User: The target is the putative N-acetyltransferase YsnE from Clavibacter.

Target sequence: MAPSARHRSSVSTGGAVLRWCVLTVTPESPRQDDVLPLLRQADDFALALYPAENYHALDVGDLERPGVTFLVARVDGRSLGTAAVVDGGDGSAELRRVFVTDAARGLGVGRALLVAAEERARELGAHVMRLETGLPQTAAIAMYERGGYRHVPRFGPYAADPTSVCMERDLREAPGPLPRWILRPALPDDATWMAELRAVVLRPDLERLGRWDPVRVRRRFLDRWAPSARG

Starting nanobody, numbered sequentially: QVKLEESGGGLVQAGGSLRLSCAASGSTDSLVNAGWFRQAPGKEREFVADILLSDDSTYYADSVKGRFTIYRDNYKNTVYLQMNSLKPEDTAVYYCNAIDTREGKVYWGQGTQVTVSS

Predicted complex (target, then binder):
Amino acid sequence: MAPSARHRSSVSTGGAVLRWCVLTVTPESPRQDDVLPLLRQADDFALALYPAENYHALDVGDLERPGVTFLVARVDGRSLGTAAVVDGGDGSAELRRVFVTDAARGLGVGRALLVAAEERARELGAHVMRLETGLPQTAAIAMYERGGYRHVPRFGPYAADPTSVCMERDLREAPGPLPRWILRPALPDDATWMAELRAVVLRPDLERLGRWDPVRVRRRFLDRWAPSARG
Amino acid sequence: QVKLEESGGGLVQAGGSLRLSCAASGSTDSLVNAGWFRQAPGKEREFVADILLSDDSTYYADSVKGRFTIYRDNYKNTVYLQMNSLKPEDTAVYYCNAIDTREGKVYWGQGTQVTVSS
């Protein structure tokens, strides 16, 4: 799976190099040290919202089975979210295990996972993508609606669960637009990288005003960025 | 809030028919699905039928396919379950429900008894 939106450019202004954050979504094993915690976070989030009997998650073994493609969204190697595409074998696919970390919200990761999953489903020969989500997941439901999913009657194993919401999309329609890369301080450990980005972005204005100091610009950001370290 | 009121249950002989009604009142504009579940004595509540309120798409439990029909009247905010060729194993309390995806809530009626005698 090619990354849904990969943009890299370098701009040199007096020795500083502008670097862009690259979001990739690719097939990966779910059994990785930096992925297993995402699955656990997804479980914890869902179980805070539903009784356990209403939570319909694939476990790690399920995700490793033939016919299942597990996708991981990454920025600079850091895992931010997951999705799984389950081949129905009948011209349909099911989207499962969609999760985005809190630190990565607002960066378009959910939509990137959705677009990548749909492309994978098309590669498998599916013409429809189906999903189920829990009724309390109102933000996820809204995201799917914006992505062109329509509500359908509950299907398959979900019919017995009155809190299940089922939706589908016709994959013969054109792919949705890829999310633009948005560089935001959403990751707990991104402060140093964001300080570099901020230094690059602010440099032209600060030089025009005669206030450019590469060390001070980075220190100001880092001092504000780590509020928990500032007691 | 949404209130659901069922009616139409009763006693009927095997092979007979009944029509259940579920009238919705209150803030119904954001309801997405409505459906029917049933619960026989000593058993868990089980799915019967579901209808999508946007386009009337339906889904049925295998045990009722071909015998039961779910449909609605948009003007009255009412969902119906037409039950034909009734069998003793259809005996249960029937509950309607409706789903509001904007509020993240499921609403239930109080139930109506259907008893099918042999």
């Amino acid at each position: 799976m090619a990354p849904s939106a990969r943009h890299r450019s370098s701009v040199s202004t007096g020795g500083a190099v502008l670097r862009w954050c690259v979001l990739t979504v690719t097939p990966e094993s779910p059994r990785q040290d930096d992925v297993l915690p995402l699955l656990r976070q997804a479980d914890d989030f869902a179980l805070a919202l539903y009784p356990a009997e209403n939570y319909h998650a694939l476990d790690v073994g399920d995700l490793e089975r033939p016919g299942v493609t597990f996708l991981v969204a990454r920025v600079d190697g850091r895992s931010l979210g997951t999705a799984a595409v389950v081949d129905g074998g009948d011209g349909s696919a099911e989207l499962r295990r969609v999760f985005v970390t809190d630190a990565a919200r607002g960066l378009g990761v959910g939509r990137a996972l959705l677009v990548a999953a749909e492309e994978r489903a098309r590669e498998l020969g599916a013409h429809v993508m189906r999903l189920e989500t829990g009724l309390p997941q109102t933000a996820a439901i809204a995201m799917y609606e914006r992505g062109g999913y329509r509500h359908v009657p509950r299907f398959g194993p979900y019919a017995a669960d009155p809190t299940s919401v089922c939706m589908e999309r016709d994959l013969r329609e054109a792919p949705g637009p890829l999310p633009r890369w948005i560089l935001r301080p959403a990751l707990p450990d991104d402060a140093t990288w964001m300080a570099e980005l901020r230094a690059v972005v602010l440099r032209p204005d600060l030089e025009r005003l005669g206030r450019w100091d590469p060390v001070r610009v980075r220190r100001r950001f880092l001092d504000r960025w780590a509020p928990s370290a500032r007691g | 809030q949404v209130k659901l009121e069922e009616s139409g249950g009763g006693l009927v002989q095997a092979g007979g028919s009944l029509r259940l009604s579920c009238a919705a009142s209150g803030s119904t504009d954001s309801l997405v699905n409505a459906g029917w579940f049933r619960q026989a004595p000593g058993k868990e509540r089980e799915f019967v039928a579901d209808i999508l309120l946007s386009d009337d798409s339906t889904y049925y439990a295998d045990s009722v396919k071909g015998r039961f029909t779910i449909y609605r009247d948009n003007y009255k905010n009412t969902v119906y379950l037409q039950m034909n060729s009734l069998k003793p194993e259809d005996t249960a309390v029937y509950y309607c429900n409706a789903i509001d995806t904007r509020e993240g809530k499921v609403y239930w009626g109080q139930g109506t008894q259907v008893t099918v005698s042999s």

Expert: All structures and binding effects here are computed predictions, not experimental measurements.

User: The first round swaps G to D at position 104 in CDR3, where the glycine grazes target L135, P136 and T138. What happens?

Expert: Predicted affinity falls sharply, and no reliable pose emerges. This spot may have little room for a side chain, or the loop may need glycine's flexibility. The starting design remains the incumbent.

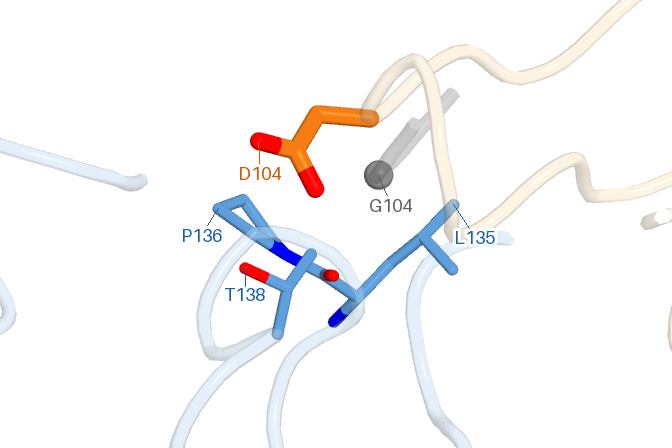
G to D at position 104 beside target L135, P136 and T138, with the old side chain gray, the new one orange and target residues blue. In every panel, a dashed line is a polar contact in that particular model; the discussion ignores those that don't recur across predictions.

User: What about I to V at position 99, a CDR3 residue resting against target L135?

Expert: The modelled interaction gets stronger, making this the incumbent. Valine keeps the L135 contact, and binder V106 now meets target P162. Binder D50 loses its hydrogen bond to the target R154 backbone, and binder L52 leaves target P153. The smaller side chain may let CDR3 settle differently.

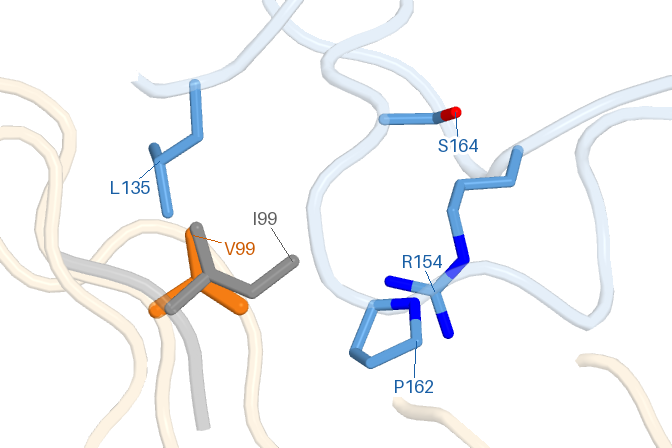
I to V at position 99, with target L135, R154, P162 and S164.

User: Next come V to T at position 32, L to D at 52, Y to L at 59 and G to V at 104. On the target, V32 touches H151, L52 touches H151 and V152, Y59 meets A159, and G104 skims L135 and T138.

Expert: Together they are predicted to impair binding severely, leaving no trustworthy pose. A charge at the nonpolar contact of position 52 could be costly, as could losing glycine, but no swap can be singled out.

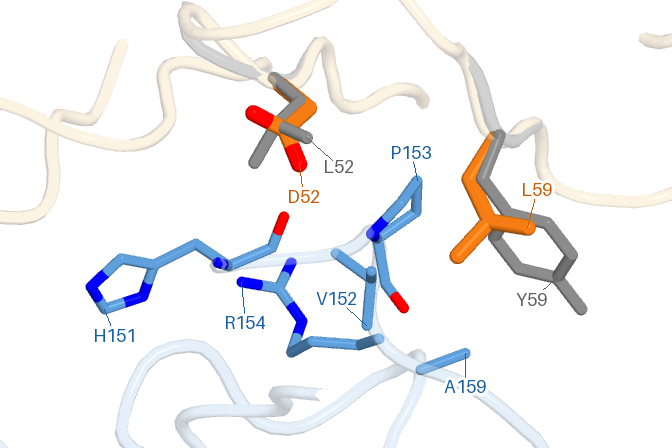
Y to L at position 59 and L to D at 52, with target H151, V152, P153, R154 and A159.

User: And T to Q at position 101? This CDR3 threonine nestles among target L135, I141, H151 and V165.

Expert: Predicted affinity drops steeply, and the model cannot place the binder with confidence. Glutamine's longer, polar side chain probably fits poorly in this largely hydrophobic patch.

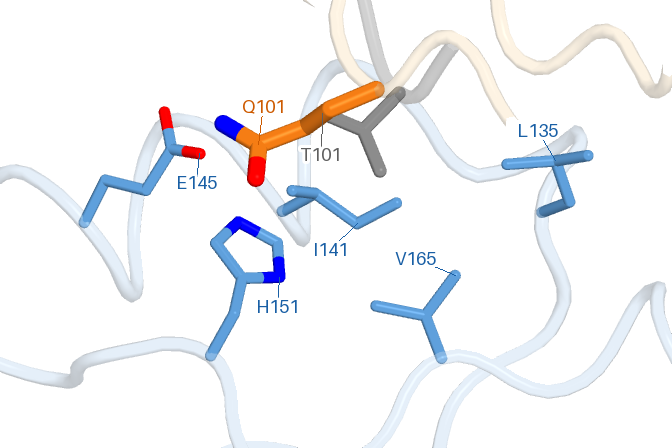
T to Q at position 101, with target L135, I141, E145, H151 and V165.

User: Suppose we swap V to H at position 32, D to Q at 50, D to I at 100 and K to W at 105. V32 touches target H151, D50 forms a salt bridge with target R154, and D100 and K105 brush target L135.

Expert: The modelled interaction gets much weaker, with no dependable pose. The set removes a salt bridge and adds bulk, but the individual effects cannot be separated.

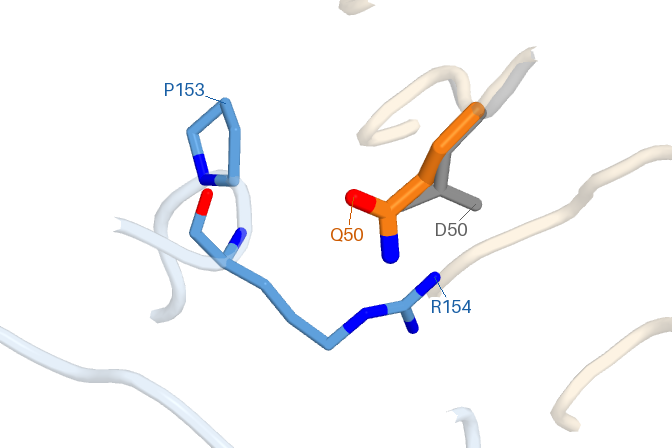
D to Q at position 50, with target P153 and R154.

User: How about V to D at position 32, D to N at 50, T to M at 101 and E to S at 103? On the target, V32 meets H151, D50 pairs with R154, T101 sits in its hydrophobic patch, and E103 grazes T138.

Expert: This combination is predicted to weaken binding greatly, and its pose is uncertain. Methionine may be too long for position 101, though the other swaps could also contribute.

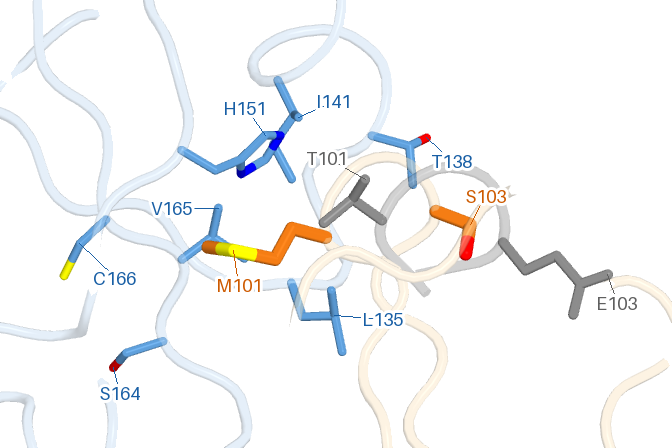
T to M at position 101 and E to S at 103, with target L135, T138, I141, H151, S164, V165 and C166.

User: What does K to L at position 105 do? The lysine only just reaches target L135.

Expert: Predicted affinity is about the same, so the incumbent stays. Leucine touches L135 just as lightly, suggesting that this side chain contributes little.

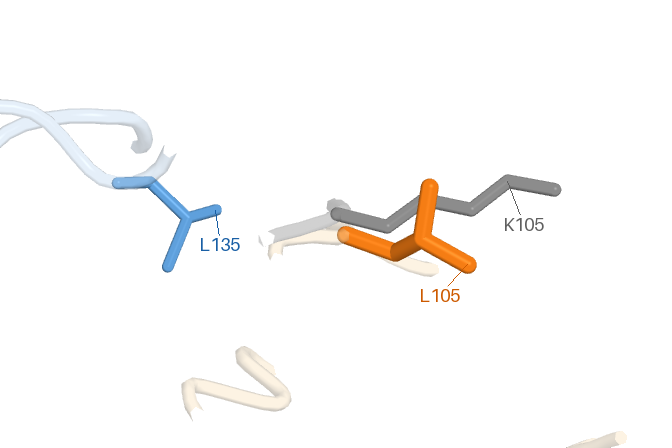
K to L at position 105, with target L135.

User: Next door is V to T at position 106, where the valine lies against target P162 and T163.

Expert: The swap is predicted to impair binding badly, and no convincing pose remains. Threonine is nearly valine's shape, with a hydroxyl replacing a methyl. That hydroxyl may be poorly accommodated, but the contacts do not explain so large an effect.

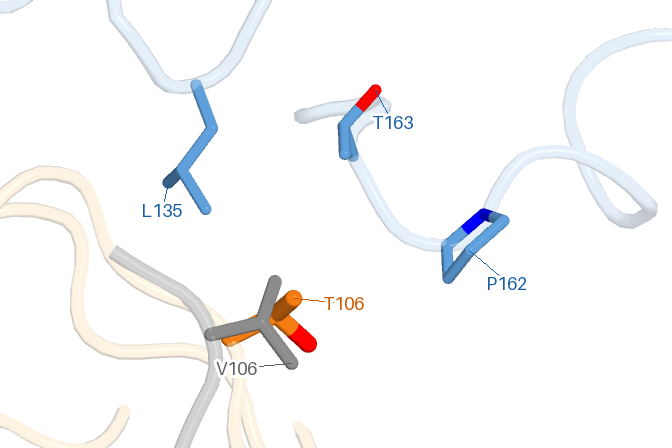
V to T at position 106, with target L135, P162 and T163.

User: What about T to N at position 101, amid target L135, I141, H151 and V165?

Expert: Predicted affinity falls a long way, without a credible pose. Asparagine is shorter than glutamine, so length alone seems an unlikely explanation. The patch probably suits threonine's compact, branched shape and methyl group.

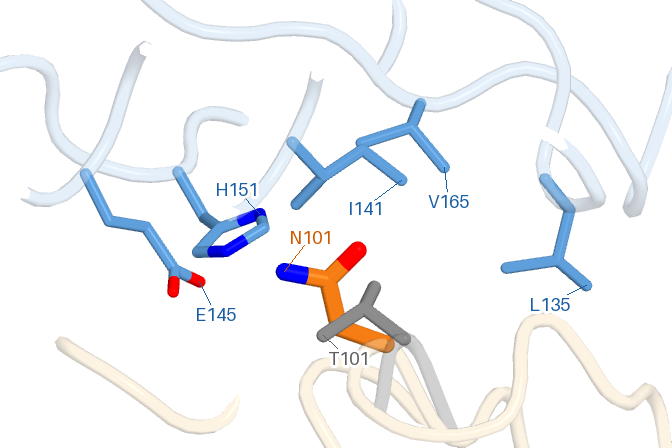
T to N at position 101, with target L135, I141, E145, H151 and V165.

User: In CDR2, S57 rests on target P153. What follows from S to G at position 57?

Expert: The modelled interaction is essentially unchanged, and the incumbent keeps its serine. Glycine makes only faint contact with P153, so the serine's packing appears dispensable.

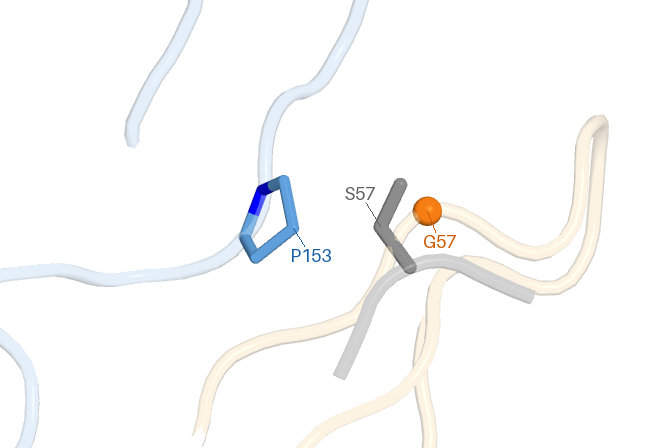
S to G at position 57, with target P153.

User: In CDR1, N33 makes glancing contact with target R154. What about N to Y at position 33?

Expert: This is predicted to strengthen binding and becomes the incumbent. Tyrosine hydrogen-bonds to the backbone of target V152 and C166 and presses against P153, R154 and V165. Its ring likely fills space that asparagine leaves empty, while carrying a hydroxyl within reach of the backbone.

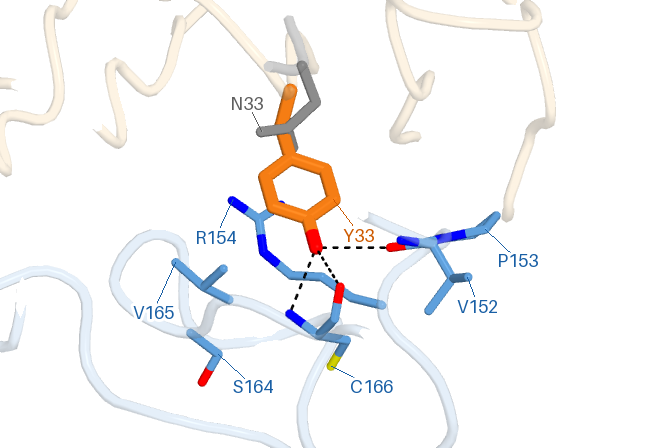
N to Y at position 33, with target V152, P153, R154, S164, V165 and C166.

User: Now take D to S at position 29, S to G at 30, L to I at 52 and V to E at 106. D29 and S30 have no lasting target contact, L52 touches target H151 and V152, and V106 meets target P162.

Expert: Predicted affinity falls, so these swaps are dropped. I52 adds target P153, and binder Y33 packs against target V152. Binder D50 regains its backbone bond to target R154, and binder D55 forms a salt bridge with target R150. However, E106 only skims target L135, P162 and T163. Losing firm contact with the proline may outweigh the gains, though that swap is not isolated.

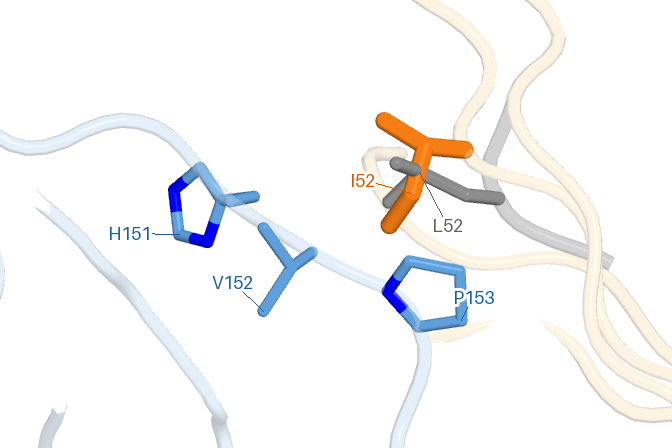
L to I at position 52, with target H151, V152 and P153.

User: And G to L at position 104, where the glycine brushes target L135 and T138?

Expert: The modelled interaction becomes far weaker, with no reliable pose. A hydrophobic side chain fares badly here just as a charged one does, which points to space or backbone shape.

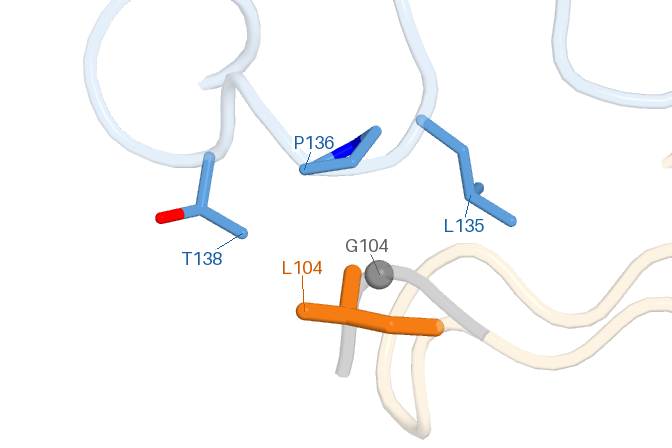
G to L at position 104, with target L135, P136 and T138.

User: Consider D to N at position 50, L to V at 52, D to G at 56 and V to Q at 106. On the target, D50 pairs with R154, L52 touches H151 and V152, and V106 meets P162, while D56 has no persistent contact.

Expert: The set is predicted to improve binding and becomes the incumbent. N50 trades the salt bridge for a hydrogen bond to the target R154 backbone. V52 adds target P153, Q106 keeps target P162, and G56 stays clear. Binder Y33 gains packing against target V152, and binder Y59 against target P153 and F155.

A closer fit along this target loop may explain the gain, though no single swap earns the credit. Evidently the salt bridge is not essential, and position 106 can accept a polar residue.

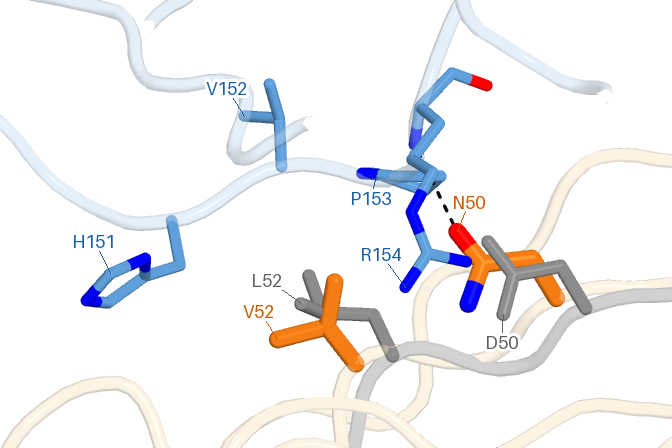
L to V at position 52 and D to N at 50, with target H151, V152, P153 and R154.

User: What about G to Y at position 104, again from light contact with target L135 and T138?

Expert: Predicted affinity falls, and the incumbent stands. Tyrosine lies against target T138, while binder Y33 and Y59 pick up target P153 and R154, respectively. But binder T101 loses target I141, so the added side chain may nudge CDR3 out of position.

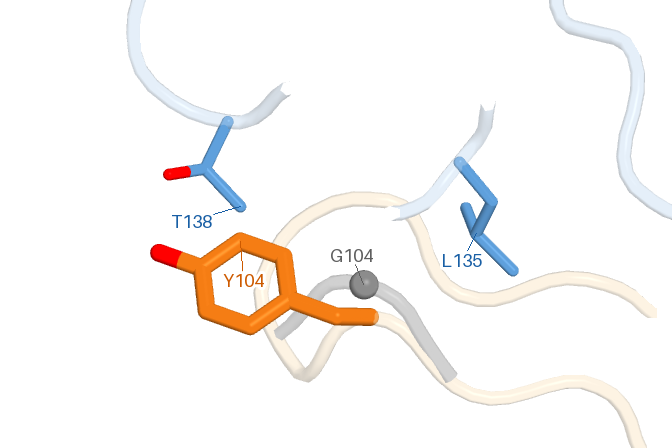
G to Y at position 104, with target L135 and T138.

User: And Y to F at position 59? This CDR2 tyrosine contacts target P153, F155 and A159.

Expert: Predicted affinity holds roughly steady, so tyrosine stays. Phenylalanine retains only A159, suggesting that the hydroxyl and the other contacts add little.

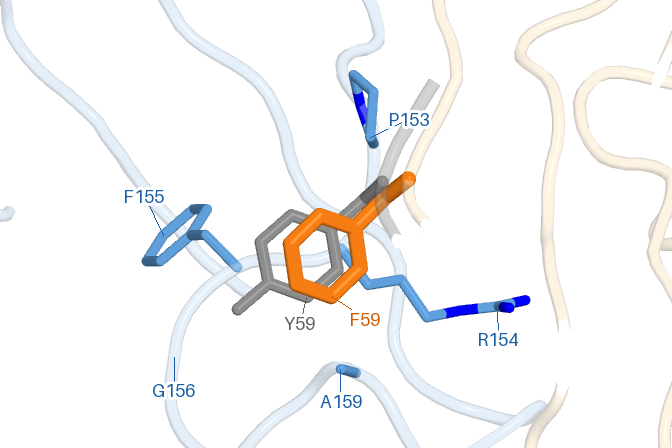
Y to F at position 59, with target P153, R154, F155, G156 and A159.

User: Which design is best overall, and what does this target want?

Expert: The best design is: QVKLEESGGGLVQAGGSLRLSCAASGSTDSLVYAGWFRQAPGKEREFVANIVLSDGSTYYADSVKGRFTIYRDNYKNTVYLQMNSLKPEDTAVYYCNAVDTREGKQYWGQGTQVTVSS

It carries Y33, N50, V52, G56, V99 and Q106. Its modelled interface is confident, and its predicted affinity is far above that of the start.

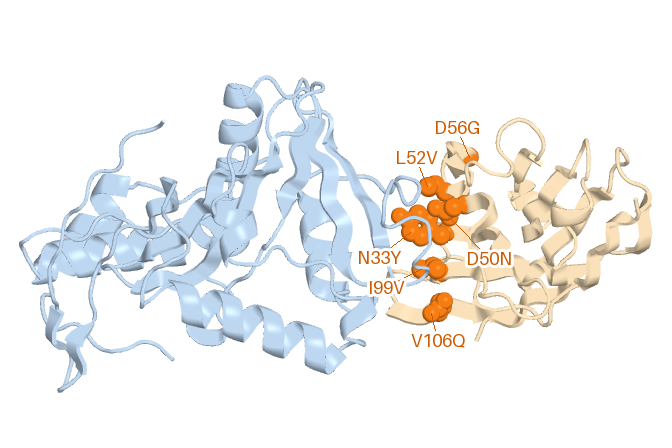
The final complex, with the target pale blue, the binder pale orange and side chains that differ from the start as orange spheres.

The predictions favor close packing and backbone hydrogen bonds along the target loop from H151 to R154. Binder Y33 provides both and also reaches the target strand at V165 and C166. V32 and V52 supply small hydrophobic contacts, and N50 a neutral hydrogen-bonding partner. Aromatic binder residues F37, F47, W108 and either tyrosine or phenylalanine at 59 cover target A159, A160 and P162.

In CDR3, they favor valine at 99 against target L135, threonine at 101 against I141, H151 and V165, and valine or glutamine at 106 against P162. Positions 57 and 105 appear more forgiving. They argue against amides at 101, threonine and possibly glutamate at 106, and replacing the glycine at 104.